# A nanobody against an IrrE N-terminal-like domain

The target was an IrrE N-terminal-like domain-containing protein from Lactobacillaceae.

Target sequence: MNNDAFDYLLNYAWDKKIGYELTRELTPDSPSTAYPEEKLVIINMNWPNEKELPFQLAHEITHVTNGDDTQSKLYYHTTYKGKYGVEYKANIGGIELLVPYHFAEIEPESADIDQFIDAYAIPQYLRDYVIKETRNFYKIGE

Starting nanobody, numbered sequentially along the chain: QVQLVESGGGLVQAEGSLRLSCLVSGDNPSLIVGGWYRQAPGKQREFVARIWSYGRTEYADSVRGRFTISKDNSKKTLYLQMGSLQPEDTAVYYCRLFLGGSYWGQGTQVTVSS

Modelled complex:
Amino acid sequence: MNNDAFDYLLNYAWDKKIGYELTRELTPDSPSTAYPEEKLVIINMNWPNEKELPFQLAHEITHVTNGDDTQSKLYYHTTYKGKYGVEYKANIGGIELLVPYHFAEIEPESADIDQFIDAYAIPQYLRDYVIKETRNFYKIGE
Amino acid sequence: QVQLVESGGGLVQAEGSLRLSCLVSGDNPSLIVGGWYRQAPGKQREFVARIWSYGRTEYADSVRGRFTISKDNSKKTLYLQMGSLQPEDTAVYYCRLFLGGSYWGQGTQVTVSS
């Protein structure tokens, strides 16, 4: 796991008054979850692919900052591939949090989209959005 | 499947005390983050107290200093010790677990008489 990225996201959550619980008491197949009304996220630190944990945290933080509806279960889906609804918006929000962190000290000519995706185990169907957001980041930085 | 059963409610005089219990049962239950909520007649359900995995606690301002949330992981039980009870504390009290879904108890009535 990229510990510096994870710490960046925990600091982001702290600044937003979002409580977080990093637990090893869940089974490895239990998803991380968000409770927006409570401003609370629970991250399963037993998740088998530790590279994914920063993206899961970013995804759950996004559910809270979006104020997503608590009537449905809000948890991370590794197999979700839809480009609509609250889970998609949480995935793109997670990318929006990680892009500025990851590319902050990387020149545009050296930016490697596939390396970013692989580093955080971001679902491949989001690749076009990663490209779009990375281009936006560098335009703002210009 | 996880089940929550509250107990310890009842009728008590003002300035009295009660201890609520919430027994958690089911397949591999865990007391990661738990809480108590209450709902008085004609009002919305409101937050009372929360306890985190390593014992950190939060309280609503209306109960701070009078109520104490605790847990016993070995007994899989959440507790709410209520002291200096006032008539405005009269409500149905619900326990809740944050365990990848909405797990609520059935509620236990607390009635504080003057």

All structures and binding outcomes here were predicted by a model, not measured.

## CDR3 and its neighboring loops

We began with L99D, in the binder's CDR3, where the leucine only grazed target L26 and Y35. The predicted effect was positive, and this became the running best. The aspartate grazed the same pair, while binder I32 gained packing against target E25. Perhaps a position so little engaged suited a side chain comfortable in water.

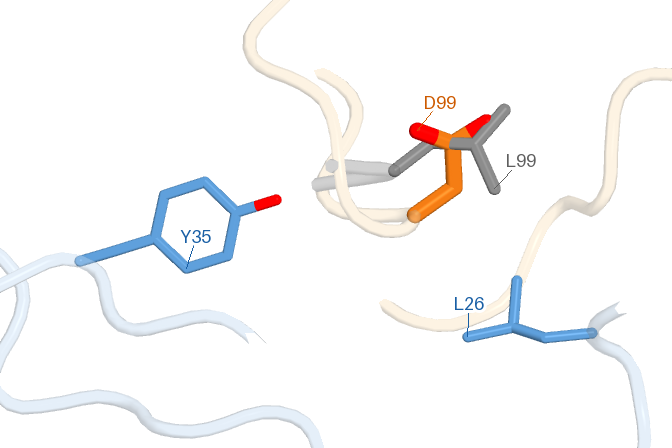
L99D beside target L26 and Y35, with the old side chain gray, the new one orange and target residues blue. In every panel, a dashed line is a polar contact in that particular model; the description keeps to bonds found in a majority of the models.

Next came S30D/D99F/G101A. Binder S30 brushed target E25, D99 brushed target L26 and Y35, and G101 made a backbone hydrogen bond to that tyrosine. The variant ranked far worse than the running best and was dropped. It could not be placed reliably on the target, and we could not single out a culprit.

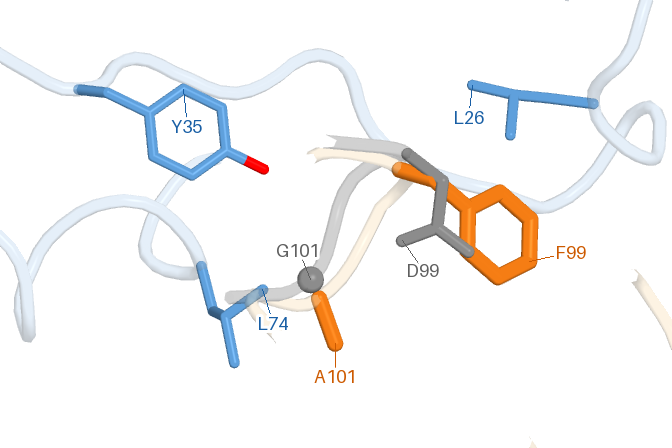
D99F and G101A near target L26, Y35 and L74.

I32L/R50H/G100S involved all three loops. Binder I32 lay against target E21, T23, E25 and L26, R50 rested on target E38, and G100 made a backbone hydrogen bond to target Y35. This combination was predicted to bind far more weakly, and was discarded. Its pose was uncertain, leaving all three edits under suspicion.

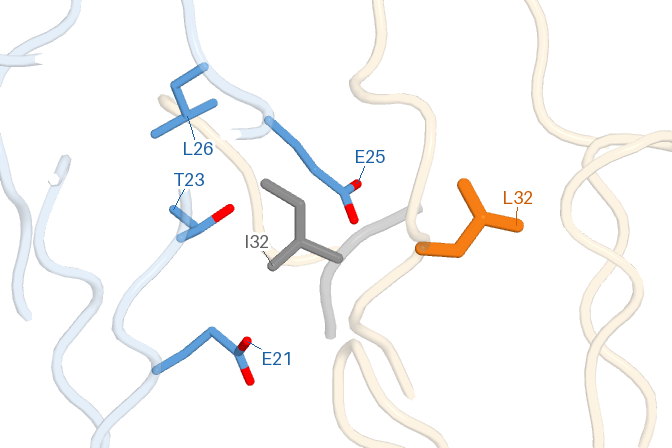
I32L, laid onto the earlier design's pose, with target E21, T23, E25 and L26.

What about G101F on its own, replacing a glycine whose backbone bonded to target Y35? It was predicted to be very harmful, so the glycine stayed. No dependable binding mode emerged. Glycine allows close approaches and unusual backbone angles, and this loop may have needed either.

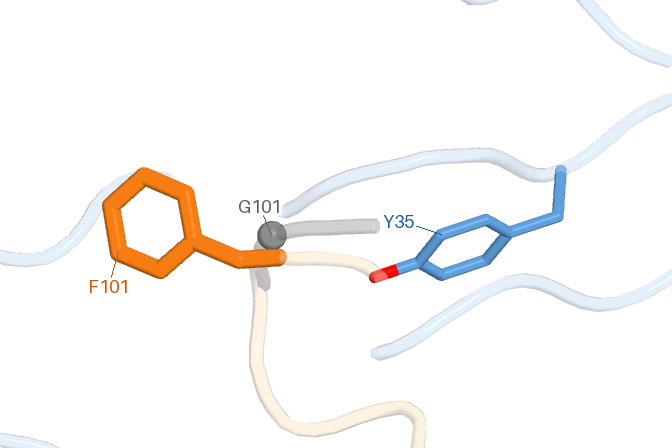
G101F beside target Y35.

## CDR1 and the target loop at E25 and L26

S30I/Y54S changed two lightly engaged binder residues: S30 skimmed target E25, and Y54 skimmed target E21. The pair ranked better and was carried forward. Now I30 packed against target E25 and L26, binder I32 gave up its E25 contact, and S54 had no lasting partner. The added hydrophobic surface at position 30 was a plausible reason, though neither edit was tested alone.

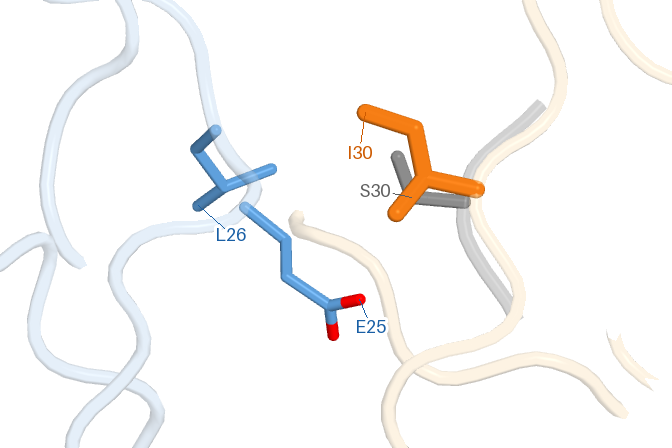
S30I with target E25 and L26.

Then we had I32L by itself, where the isoleucine touched target E21, T23 and L26. This design was predicted to bind more tightly and became the running best. Leucine kept target T23 and L26, let go of E21, and reached E25 and I42. Moving the side chain's branch outward probably fitted this patch better. In hindsight, the earlier triple edit more likely suffered from R50H or G100S, although the background had since changed.

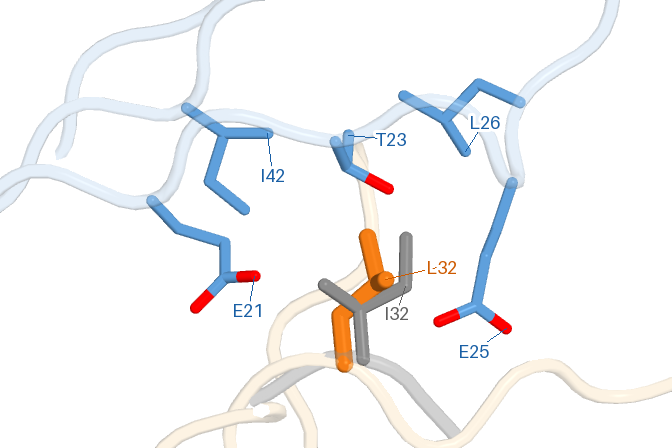
I32L among target E21, T23, E25, L26 and I42.

## The loops across the target's strands

In CDR2, W52T replaced a tryptophan that spread over target G19, Y20, E21 and L40. The predicted effect was negative, and tryptophan was retained. Threonine managed only a faint contact with E21. A strand glycine leaves room for a broad, flat ring, and a small side chain presumably could not cover that surface.

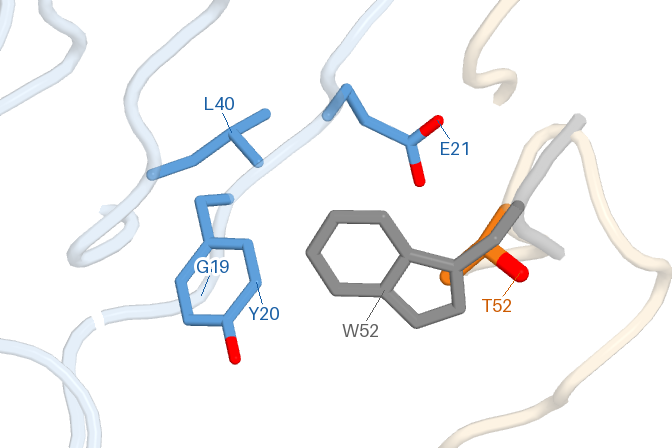
W52T with target G19, Y20, E21 and L40.

Now consider S53T/F98M/G100F. Binder S53 hydrogen-bonded to target E21 through both backbone and side chain, F98 nestled against target Y35, E38 and L40, and G100 had its backbone bond to Y35. The variant ranked far worse and was set aside. With no trustworthy pose, we could only speculate about crowding at 53 or 100, or the missing ring at 98.

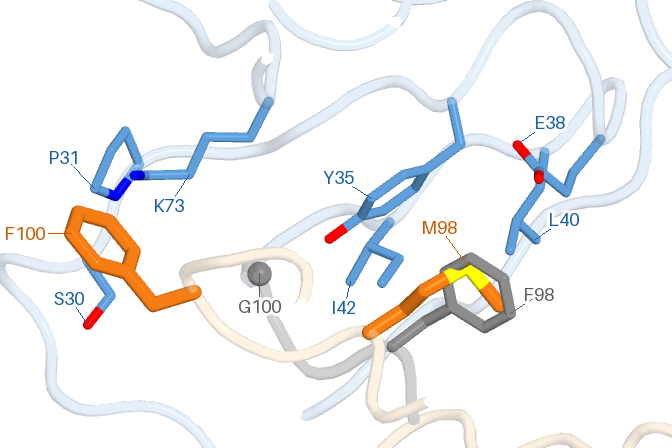
G100F and F98M with target residues including Y35, E38, L40 and I42.

L32Y/D99W/S102L enlarged three binder side chains. L32 had been sitting against target T23, E25, L26 and I42; D99 lightly touched target L26, Y35 and I42; and S102 just reached Y35. Predicted binding was much weaker, so the running best stood. The model found no convincing arrangement, perhaps because the combined bulk would not fit.

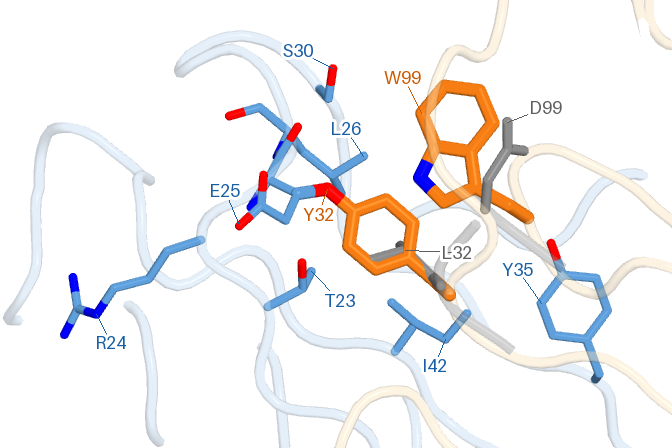
L32Y and D99W with target residues including T23, E25, L26, Y35 and I42.

## CDR2 and the rim of the interface

In P29V/R56S/S102D, binder P29 and R56 had no persistent target contact, and S102 only grazed target Y35. Together the edits were predicted to be helpful, and all three were kept. V29 and S56 remained unengaged, but D102 packed against Y35. Elsewhere, binder I30 picked up packing against target L26 again, and framework Y37 gained packing and a hydrogen bond with target E38. The nanobody may have settled a little differently, though no single edit could take the credit.

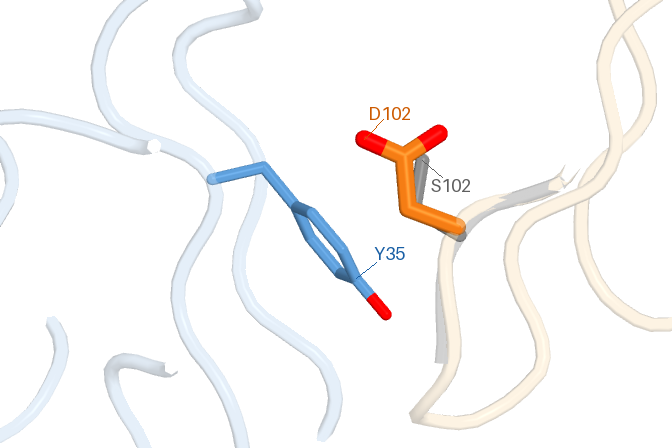
S102D beside target Y35.

S53I changed the binder serine that hydrogen-bonded to target E21. The predicted effect was strongly negative, and serine stayed. The complex was too uncertain to read contacts from. Isoleucine has no hydroxyl to offer a carboxylate, and its bulk may also have disrupted the backbone bond.

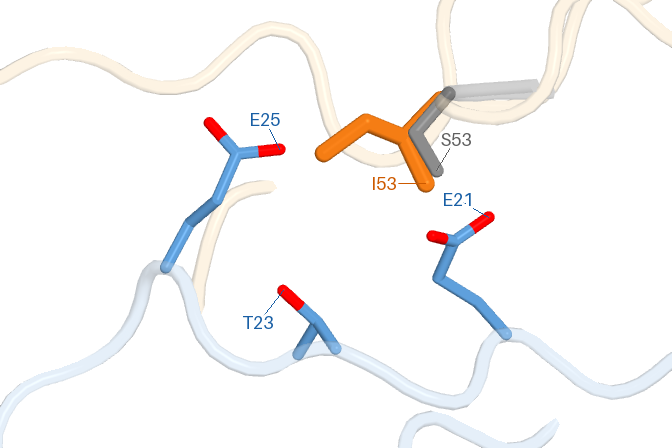
S53I, laid onto the earlier design's pose, with target E21, T23 and E25.

E58R reversed the charge of a CDR2 residue with no regular partner on the target. It ranked about the same and was not adopted. Arginine found no partner either, which probably made it harmless. Binder R50 and W52 gained hydrogen bonds to the backbones of target E38 and Y20, respectively, while W52 lost its packing against Y20.

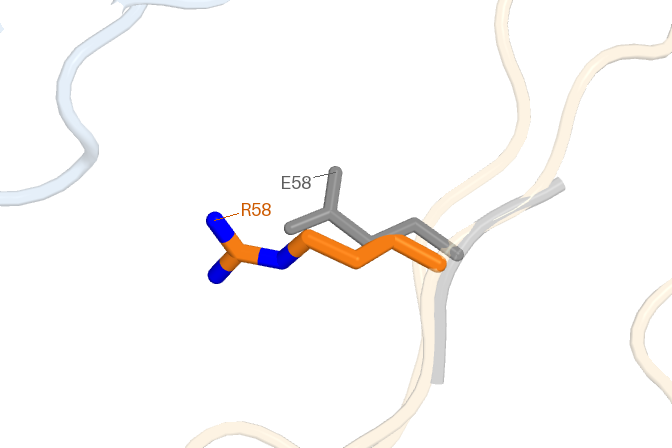
E58R, with no target residue close enough to be drawn.

## Around target E21, Y35 and E38

L32E/V33I/G100N altered the binder leucine lying against target T23, E25, L26 and I42, the valine touching target E21, and a glycine bonded to target Y35. It ranked far worse than the running best and went no further. No reliable pose was obtained. A negative charge near target E25 could have been repelled, or position 100 could have lacked room, but the trial did not separate the edits.

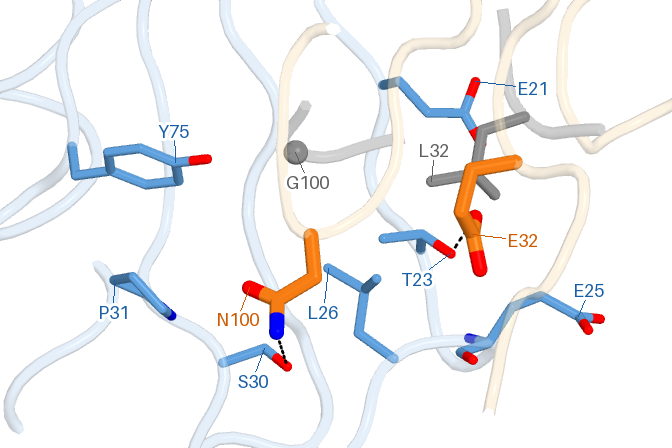
L32E and G100N with target residues including E21, T23, E25 and L26.

What about R50T, where the binder's arginine by now formed a salt bridge with target E38? Binding was predicted to be far weaker, and arginine remained. The nanobody no longer had a well-defined placement. Short, neutral threonine presumably could supply neither the reach nor the charge to meet that glutamate.

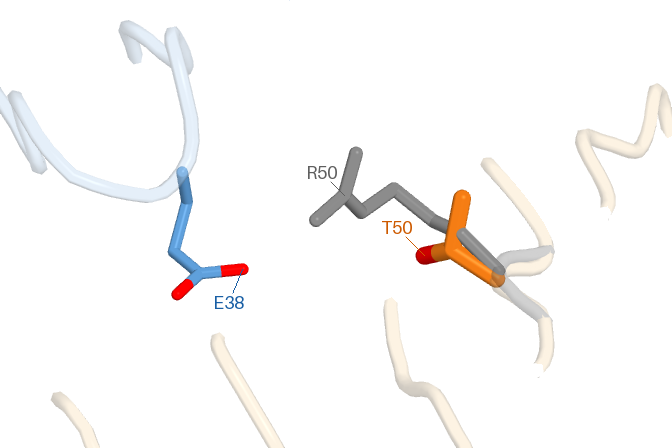
R50T, laid onto the earlier design's pose, with target E38.

G100R/G101V replaced both CDR3 glycines that made backbone hydrogen bonds to target Y35. The pair was predicted to be very harmful and was left behind. Both bonds disappeared: R100 lay against the target's S30, and V101 only brushed target Y35 and K73. Side chains here probably shifted the loop away from its bonding geometry, consistent with every earlier variant that replaced either glycine.

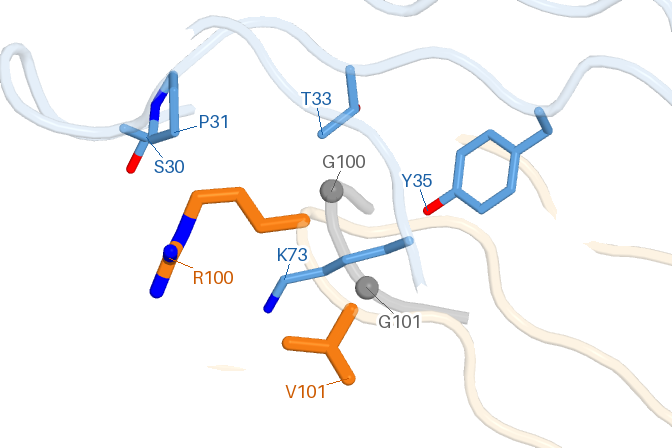
G100R and G101V with target S30, P31, T33, Y35 and K73.

F98Y added a hydroxyl to the binder ring resting against target Y35, E38 and L40. It ranked worse, so phenylalanine was kept. Tyrosine touched the same residues, so the contacts did not explain the loss. One possibility was the cost of partly burying a polar group.

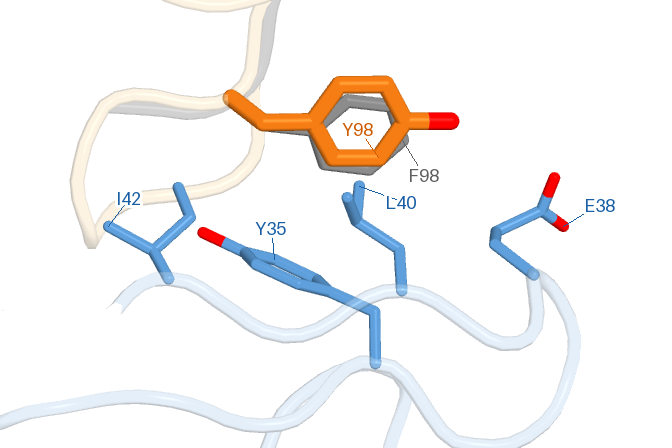
F98Y among target Y35, E38, L40 and I42.

## The whole interface

The overall best design carried P29V/S30I/I32L/Y54S/R56S/L99D/S102D. It ranked far better than the start, and its interface was predicted with confidence.

Final sequence: QVQLVESGGGLVQAEGSLRLSCLVSGDNVILLVGGWYRQAPGKQREFVARIWSSGSTEYADSVRGRFTISKDNSKKTLYLQMGSLQPEDTAVYYCRLFDGGDYWGQGTQVTVSS

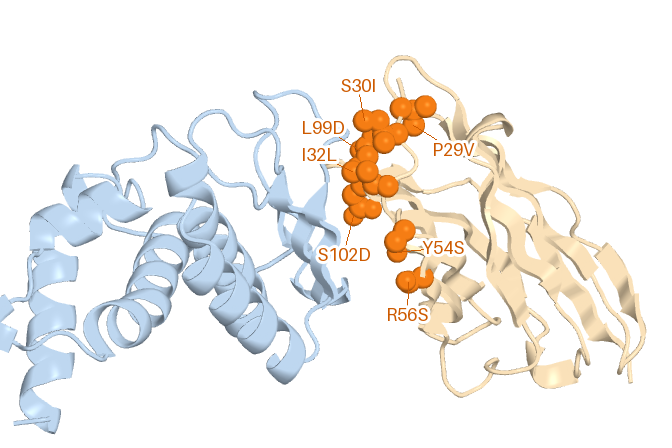
The final complex, with the target pale blue, the binder pale orange and side chains that differ from the start as orange spheres.

So what did this target want from a binder? In CDR1, the predictions favored aliphatic side chains: I30 and L32 over target E25 and L26, with the leucine also reaching T23 and I42. In CDR2, they favored the broad ring of W52 over target G19 to E21 and L40, and the small, hydrogen-bonding S53 at E21. Around target E38, they favored a long, positive side chain at binder position 50, accompanied by a salt bridge from R96 and a hydrogen bond from Y37, two binder residues that were never edited.

In CDR3, the favored arrangement at target Y35 was phenylalanine at 98 and glycines at 100 and 101. Aspartate was preferred to leucine at 99, and it appeared at 102 as part of a helpful combination. The predictions argued against giving either glycine a side chain, shrinking W52 or R50, putting a bulky hydrophobe at 53, or adding a hydroxyl to F98.